The target is a protein from the bacterium Collinsella that contains an integration host factor-like helix-two turn-helix domain, and the sequence used here may be just one domain of it. The binder is a nanobody, numbered sequentially along its chain rather than by an antibody scheme.

Target sequence: MSLPFASSTDASTSHTRGAPEMIPNRTTDQRRKSLDKAATVRKERAIIRKDLKIGLMTFEQMLKLADAGCQAAASMRVKQAIGSMPGYGFAKTQQLMRDLHIADGKRVKGLGVRQRAALLEVFGC

Starting nanobody: EVQLVESGGGLVQAGESLRLSCAASGSTDVEIRHGWYRQPPGKQREGVAAINYDGSTNYAESVKGRFAISKANAKNTVYLQMNSLRPEDTAVYYCKVLVMLKDYWGQGTQVTVSS

Folding the sequences together gives this model.
């Protein structure tokens, strides 16, 4: 069968989560564990962003969570964290990133001492 | 494994008060932050109040001045005092605790506020 099966067998794969359920193997189990952990962190990060937006969490409190080992806070993109603060849309977030010389892909755990102090000046005072 | 049990929900009239309780058990790690969230009928879940490890508290703007969160450490219980209730406070209220990297949620308690 050298012709592609790309189209016609989709019905047999669409009713499951993709992997055979009845015969677990180490590759399938390892991938499931990794996906569960990543999904948990992603869900917690989304909650943090919503909490920042409505003032349920301050920027300083988010930094303290990151320092305490909360992966959701520590691994968050700084752009996403700033953009979650009240009054910060895309343009204002990008301007602050430029003003503080924060690289576009920077994560909270990667913030330098001066960058942290500047962000706390903007949001914490 | 943390287990959360909420109580104190019910039907009240506008202007009345309720106190929700969230008793936590089974935690062996530091509870970093406790929160109350609510899901109004047909709407997305939204944050209401939080109390942090250092005792500081935070509130959604819509409940500031009416709701108060507190924690009784000896009972490992978090409370949400809800005063001056309004029909728009009608929701299922969920307790949440953050322990290290994992959230734990209660099963929810219904609060209904009639006019």
């Amino acid at each position: 069968m050298s012709l592609p099966f790309a189209s016609s067998t989709d019905a047999s794969t669409s009713h499951t989560r993709g992997a055979p359920e009845m015969i677990p193997n180490r590759t399938t189990d390892q991938r499931r564990k990794s996906l569960d952990k990543a999904a948990t962190v992603r869900k917690e990060r989304a909650i943090i962003r919503k909490d920042l937006k409505i003032g349920l969490m301050t920027f300083e409190q988010m930094l303290k969570l990151a320092d305490a080992g909360c992966q959701a806070a520590a691994s968050m993109r700084v752009k996403q964290a700033i953009g979650s603060m009240p009054g910060y849309g895309f343009a204002k977030t990008q301007q602050l990133m430029r003003d503080l010389h924060i690289a576009d892909g920077k994560r909270v755990k990667g913030l330098g001492v001066r960058q942290r102090a500047a962000l706390l000046e903007v949001f914490g005072c | 494994e943390v287990q959360l049990v909420e109580s104190g929900g019910g039907l009240v009239q506008a202007g009345e008060s309720l106190r929700l309780s969230c008793a936590a058990s089974g935690s062996t790690d530091v509870e970093i932050r406790h929160g109350w969230y609510r899901q109004p009928p047909g709407k997305q879940r939204e944050g209401v109040a939080a109390i942090n490890y250092d005792g500081s508290t935070n509130y959604a703007e819509s409940v500031k001045g009416r709701f108060a969160i507190s924690k009784a450490n000896a009972k490992n219980t978090v409370y949400l005092q809800m005063n001056s209730l309004r029909p728009e406070d009608t929701a299922v209220y969920y307790c949440k605790v953050l322990v290290m990297l994992k959230d734990y949620w209660g099963q929810g308690t219904q609060v209904t506020v009639s006019s």

The site on the target takes in a helical stretch from Lys37 to Ile54, a loop from Gly55 to Thr58, and a further run of helix and loop from Gln61 to Ala72. Every structure and outcome described here is computed, and none comes from a measured affinity. The starting nanobody has no reliably modelled position on the target, and each step mutates the best design so far.

The first step is Asn58Trp, in the binder's CDR2, and this form is predicted to perform worse against the target than the starting design. A small amide gives way to a large aromatic ring, but neither version settles into a trustworthy pose, so there are no contacts to explain the drop. Asn58 stays.

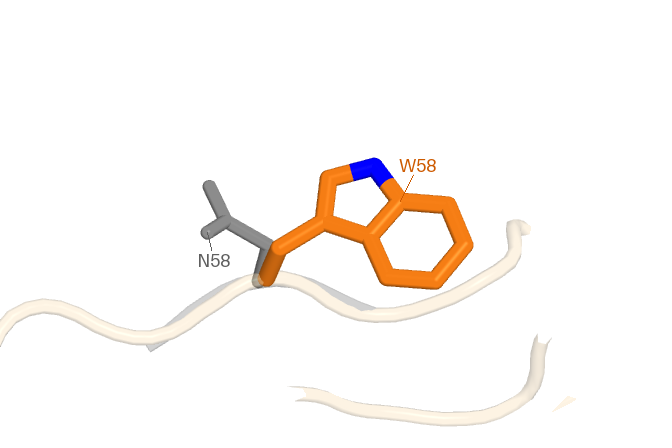
Asn58Trp, with no target residue near enough to draw; close-ups show the old side chain in gray, the new one in orange and target residues in blue. These views use one predicted model apiece and draw its polar contacts as dashes; the text goes by what most predictions agree on, which may be fewer bonds.

Next comes Tyr59Thr/Lys96Ile, in CDR2 and CDR3, for which we'd expect weaker binding than the starting design's. The pair removes an aromatic ring and a positive charge. The placement is still uncertain, so we can neither trace the loss to a contact nor divide it between the mutations. Both are dropped.

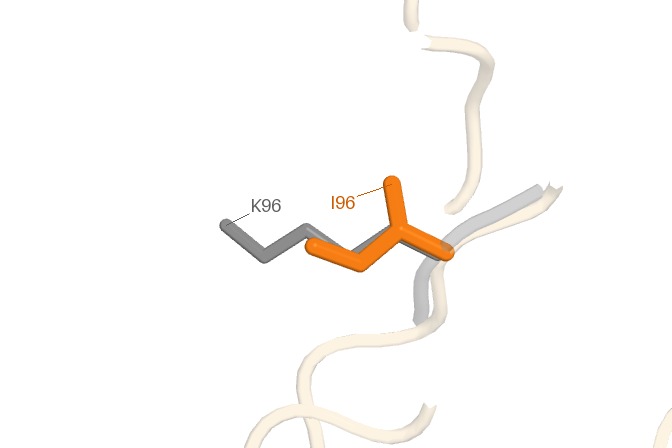
Lys96Ile, with the old binder overlaid on the new pose and no target residue within drawing range.

Judged against the starting design, Asp103Asn in CDR3 confers greatly improved predicted binding. The nanobody now takes up a credible pose, with its Asn103 resting against the target's Glu44. Aspartate and asparagine are nearly the same shape, so charge is the likely explanation: a carboxylate would be repelled by that glutamate, whereas a neutral amide can sit beside it. This becomes the best design so far.

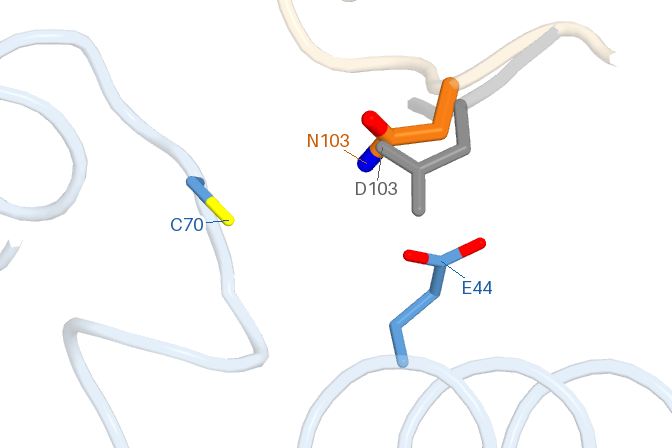
Asp103Asn, with the old binder overlaid on the new pose, beside target Glu44 and Cys70.

The Asp54Tyr/Tyr104Arg form, altered in CDR2 and CDR3, is predicted to perform far worse than the best design so far. Beforehand, the binder's Asp54 just reaches the target's Lys64 and its Tyr104 has no lasting contact; afterwards, no dependable pose remains. Losing an acid near that lysine could matter, but so could the new arginine, and this step cannot separate them. Neither is kept.

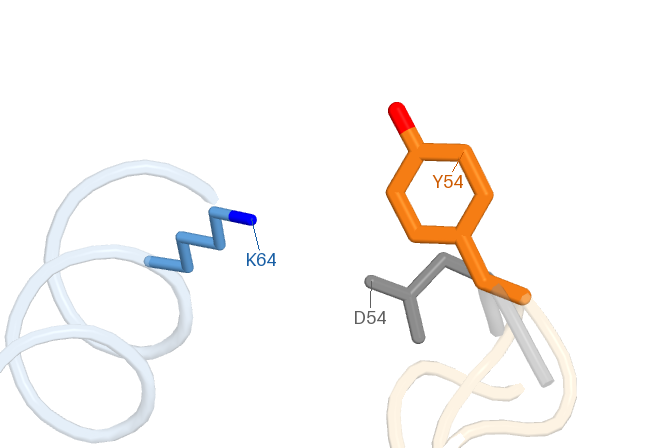
Asp54Tyr, with the variant overlaid on the earlier pose, near target Lys64.

For Asp29Ser, in CDR1, we'd expect binding on par with that of the best design so far. Neither side chain holds a contact with the target. The contrast with Asp103Asn suggests that removing a negative charge helps only where that charge faces something unfavorable. The design keeps Asp29.

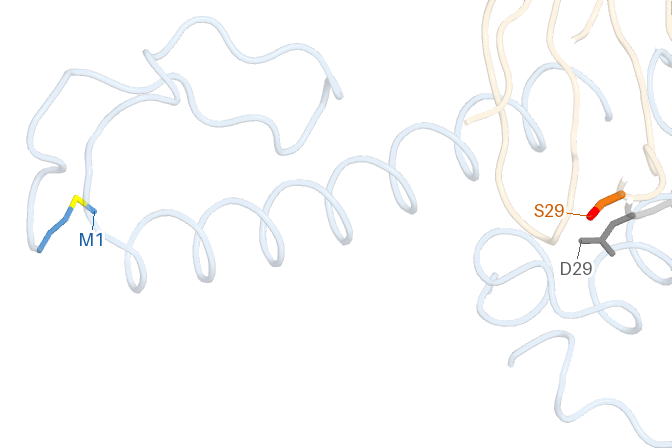
Asp29Ser, shown with target Met1.

Compared with the best design so far, Leu101Met/Tyr104Leu in CDR3 confers diminished predicted binding. The binder's Leu101 lies against the target's Gly69, which the more flexible methionine only grazes. Position 104 has no stable contact either way, and the binder's Ile32 gains some packing on target Ala68. The looser fit at Gly69 may contribute, although the other mutation could too. The pair is set aside.

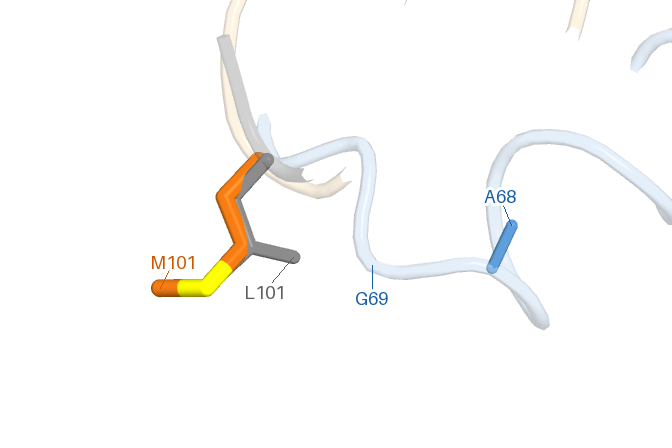
Leu101Met, shown with target Ala68 and Gly69.

The Met100Ser/Leu101Val form, also altered in CDR3, is predicted to perform better than the best design so far. The binder's Met100 only brushes target Ala68, and serine gives up even that, while Val101 preserves the packing on target Gly69. Shorter side chains may let the loop sit more comfortably, but the contacts offer no clear reason for the gain. Both mutations are carried forward.

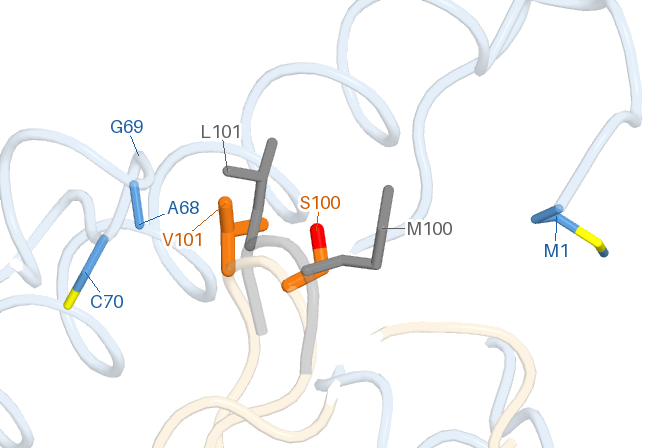
Met100Ser/Leu101Val, shown with target Met1, Ala68, Gly69 and Cys70.

For Ile32Leu/Tyr53Phe, in CDR1 and CDR2, we'd expect stronger binding than that of the best design so far. The binder's Ile32 makes glancing contact with target Leu65 and Ala68, whereas Leu32 nestles against Ala68 and Cys70. Its Tyr53 has no persistent contact, whereas Phe53 lies across target Lys64, Leu65 and Ala68. Those side chains, counting the lysine's hydrocarbon stem, offer a largely nonpolar surface that plausibly suits a ring with no hydroxyl to bury.

The surrounding interface shifts as well. The binder gains salt bridges from Arg33 to target Asp51 and from Asp54 to target Lys64, and a hydrogen bond from Ser56 to target Gln61. It loses the packing of Tyr37 on target Asp51 and of Ala50 on target Leu56, along with a hydrogen bond from Gln44 to target Lys50. The credit belongs to the two mutations jointly, and both are kept.

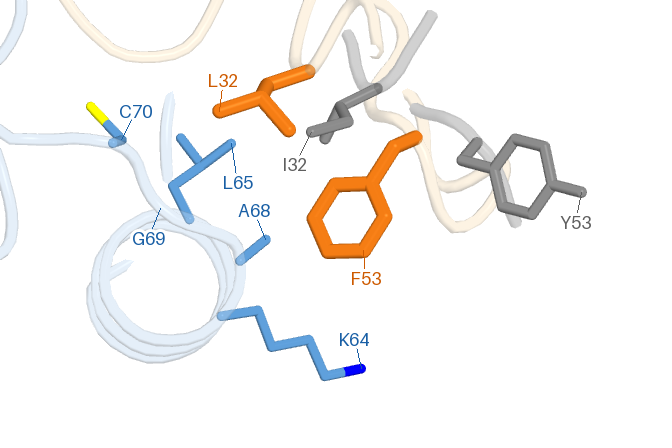
Ile32Leu/Tyr53Phe, shown with target Lys64, Leu65, Ala68, Gly69 and Cys70.

Judged against the best design so far, Asn103Gly in CDR3 confers improved predicted binding. By now the binder's Asn103 both touches and hydrogen-bonds to target Glu44, and glycine makes a hydrogen bond to the same residue through its backbone. Elsewhere, the binder's Tyr37 returns to target Asp51 and its Lys96 comes away from target Ile47. Glycine's small size and flexibility may let the main chain approach the glutamate more easily, still without a repelling charge. Gly103 is carried forward.

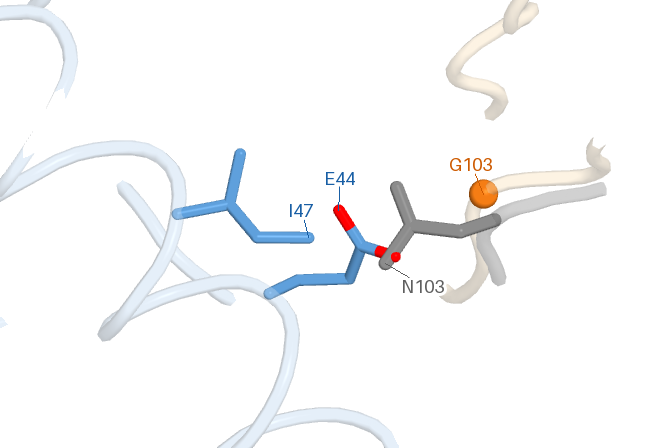
Asn103Gly, shown with target Glu44 and Ile47.

The Asn52Ile form, altered in CDR2, is predicted to perform on a par with the best design so far. The binder's Asn52 skims target Gln61 and Leu65; isoleucine sits more firmly on Gln61, and the binder's Ala50 picks up target Leu56. Added packing does not automatically bring a better prediction, and Asn52 stays.

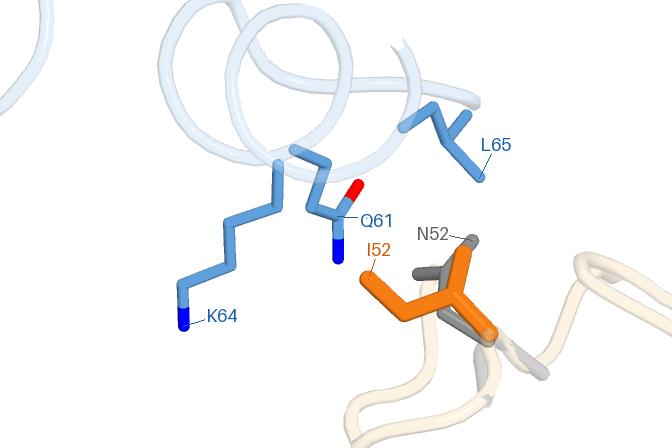
Asn52Ile, shown with target Gln61, Lys64 and Leu65.

For Phe53Asp/Tyr59Trp, both in CDR2, we'd expect much weaker binding than that of the best design so far. Aspartate retains none of the ring's packing on target Lys64, Leu65 and Ala68, and the nanobody adopts a different pose. The binder's position 59 trades a faint contact with target Gly55 and Leu56 for an equally faint one with target Ile54. A short, charged side chain seems a poor cover for a nonpolar patch, though the tryptophan may share the blame. Both are dropped.

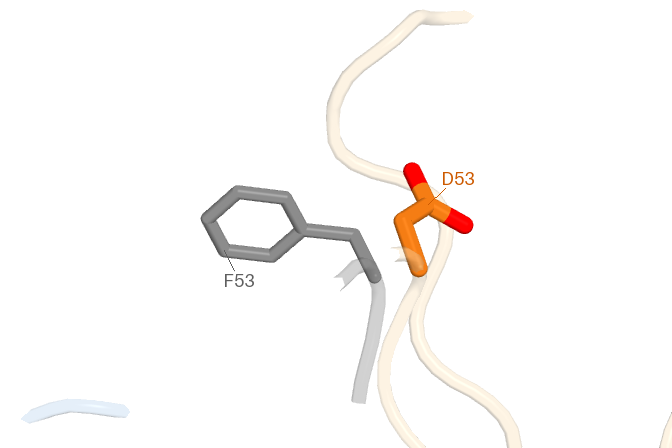
Phe53Asp, with the old binder overlaid on the new pose and no target residue close enough to show.

Relative to the best design so far, Phe53Met alone confers greatly diminished predicted binding. The packing on target Lys64, Leu65 and Ala68 again disappears and the pose changes. This isolates the position, and because methionine is also nonpolar, it suggests that hydrophobicity is not enough. The flat, rigid shape of the phenyl ring probably matters too. Phe53 remains.

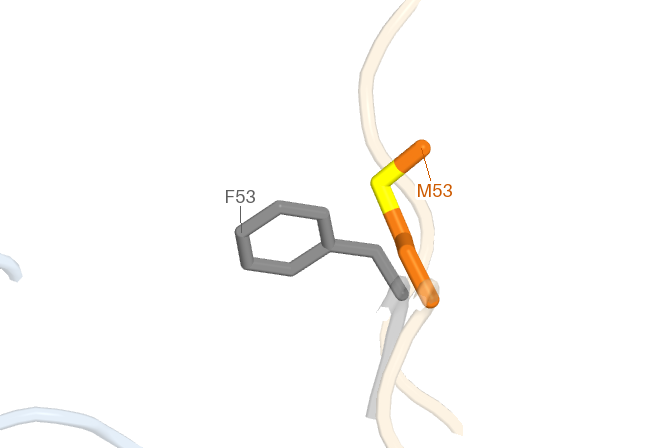
Phe53Met, with the old binder overlaid on the new pose and no target residue near enough to draw.

The Val101Leu form, which restores the original CDR3 residue, is predicted to perform about as well as the best design so far. In the current pose the binder's Val101 leans on target Lys37, and leucine does the same. The binder also gains packing from Leu98 on target Leu65 and a hydrogen bond from Ser100 to the backbone of target Gly69, with no net benefit. Either branched side chain appears to serve here, and valine stays.

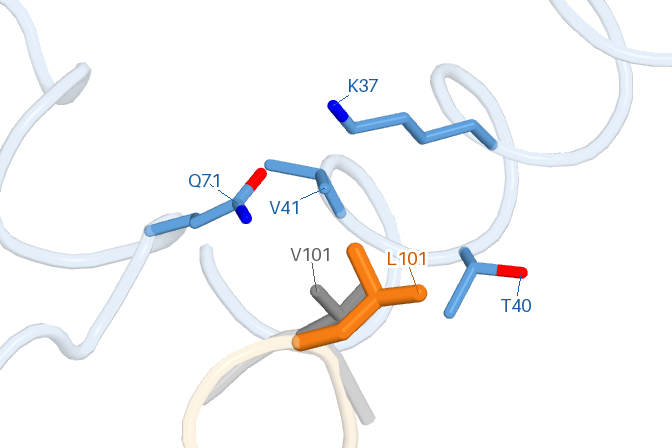
Val101Leu, shown with target Lys37, Thr40, Val41 and Gln71.

For Phe53Gln/Tyr59Trp, in CDR2, we'd expect far weaker binding than that of the best design so far. Glutamine fails to hold the patch formed by target Lys64, Leu65 and Ala68, tryptophan loses the tyrosine's light touch on target Gly55 and Leu56, and the nanobody shifts to another pose. The tryptophan's share is unknown, but Phe53Met shows that losing the ring can be enough for a fall this large. Neither mutation is kept.

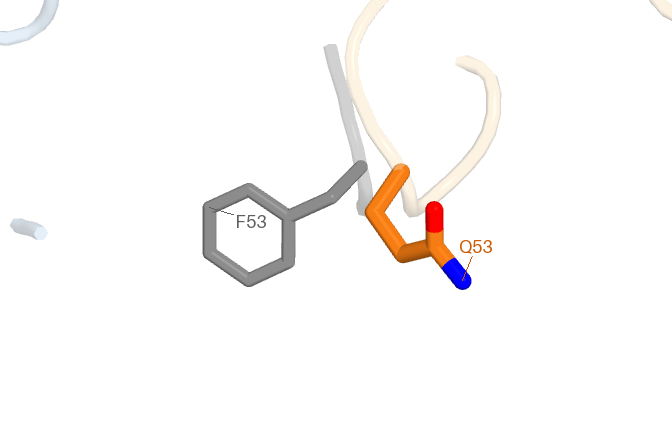
Phe53Gln, with the old binder overlaid on the new pose and no target residue within drawing range.

Judged against the best design so far, Lys96Arg in CDR3 confers essentially no change in predicted binding. Both side chains form a salt bridge with target Glu44, and arginine also reaches target Ile47. The binder's Lys102 takes up packing on Glu44 as its Leu98 lets go. The shared positive charge is probably what counts, and Lys96 is retained.

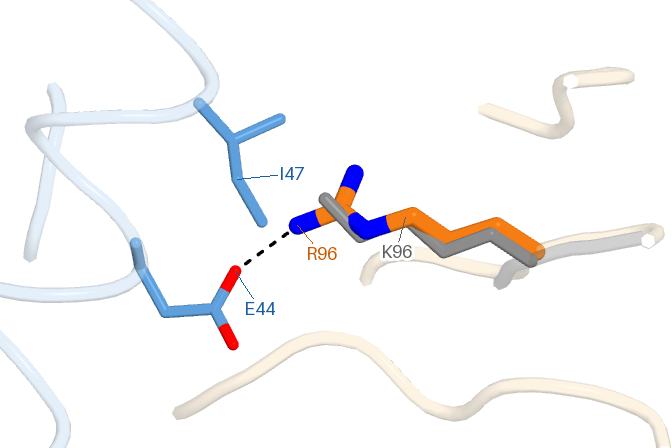
Lys96Arg, shown with target Glu44 and Ile47.

The Leu98His form, altered in CDR3, is predicted to perform far worse than the best design so far. The binder's Leu98 fits against target Glu44 and Cys70, whereas histidine hydrogen-bonds to Glu44 and lies on target Leu65. The binder's Leu32 also moves from Cys70 to Leu65, and its Arg33 loses both its packing on Leu65 and its salt bridge with target Asp51. New contacts from binder Ala50 to target Leu56 and from binder Asn52 to target Gln61 do not compensate. The polar ring seems to gain its hydrogen bond at the cost of unsettling its neighbors, and Leu98 stays.

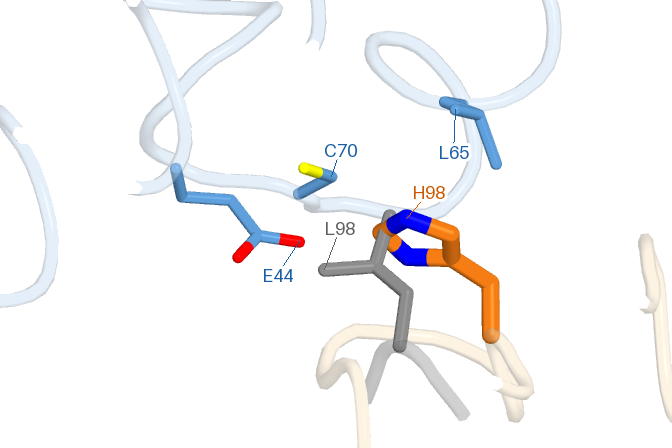
Leu98His, shown with target Glu44, Leu65 and Cys70.

For Arg33Lys/Ser100Ala, in CDR1 and CDR3, we'd expect much weaker binding than that of the best design so far. No reliable pose survives. In the parent, the binder's Arg33 pairs with target Asp51, hydrogen-bonds to the backbone of target Leu56 and lies along target Met57 and Leu65. Lysine keeps the charge but lacks the broad guanidinium group that can serve several partners at once. The binder's Ser100 bonds to target Gln71 backbone to backbone, which alanine could in principle also do. That makes the loss of arginine the likelier cause, though it is not tested alone. Both mutations are dropped.

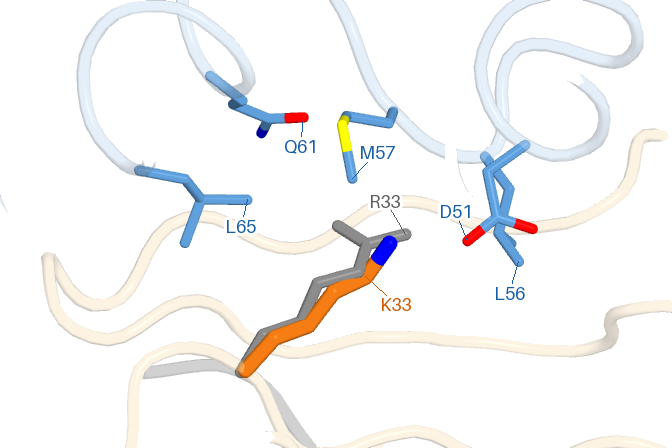
Arg33Lys, with the variant overlaid on the earlier pose, among target Asp51, Leu56, Met57, Gln61 and Leu65.

Compared with the best design so far, Asn58Tyr in CDR2 confers greatly diminished predicted binding. The binder's Asn58 rests on target Leu56 and hydrogen-bonds to target Gln61, and with tyrosine the nanobody can no longer be placed with confidence. A bulky ring probably does not fit against this loop. Tryptophan also fared worse here, although that was before there was a settled pose. Asn58 stays.

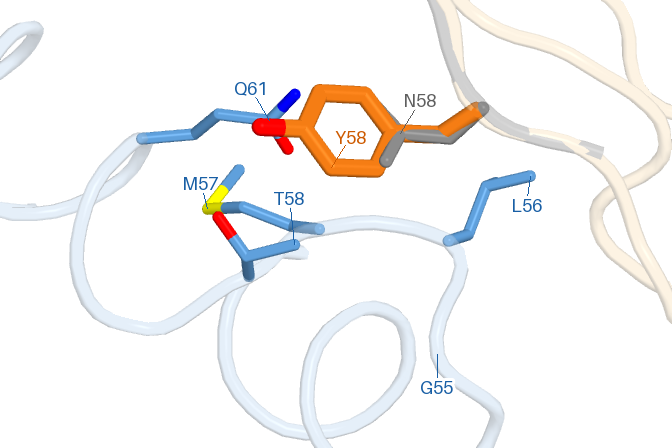
Asn58Tyr, with the variant overlaid on the earlier pose, beside target Gly55, Leu56, Met57, Thr58 and Gln61.

The best design overall is therefore the one reached at the Asn103Gly step, carrying Ile32Leu/Tyr53Phe/Met100Ser/Leu101Val/Asp103Gly relative to the start. It is predicted to bind far better than the starting nanobody, and its interface is modelled with confidence.

Final nanobody: EVQLVESGGGLVQAGESLRLSCAASGSTDVELRHGWYRQPPGKQREGVAAINFDGSTNYAESVKGRFAISKANAKNTVYLQMNSLRPEDTAVYYCKVLVSVKGYWGQGTQVTVSS

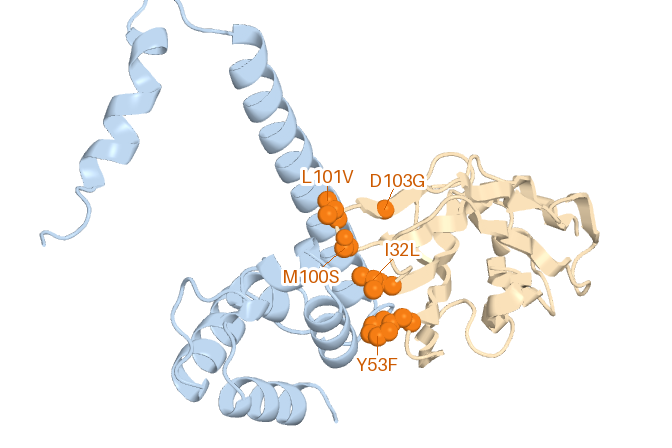
The whole final complex, with the target in pale blue, the binder in pale orange and the side chains that differ from the start as orange spheres.

The predictions favor a binder that covers the target's nonpolar patch and meets the nearby charges with opposite ones. The patch calls for phenylalanine at binder position 53, over target Lys64, Leu65 and Ala68, and for leucines at binder positions 32 and 98, against target Cys70. Target Glu44 is best met by lysine or arginine at binder position 96 and an uncharged residue at 103, with glycine the best of those tried. Target Asp51 is held by the binder's Arg33 and framework Tyr37, and target Lys64 by the binder's Asp54. Small polar side chains, the binder's Ser56 and Asn58, suit target Gln61. Along CDR3, the binder's Ser100 makes a backbone bond to target Gln71, valine or leucine at 101 covers target Lys37, and Lys102 rests on target Thr40.

The predictions argue against an acid at binder position 103, a flexible or polar substitute for Phe53, histidine at 98 and a large aromatic at 58. Replacing the binder's Arg33 or Asp54 also looks risky, though each was changed only alongside another mutation. Binder positions 29 and 52 tolerate the substitutions tried, with no predicted gain.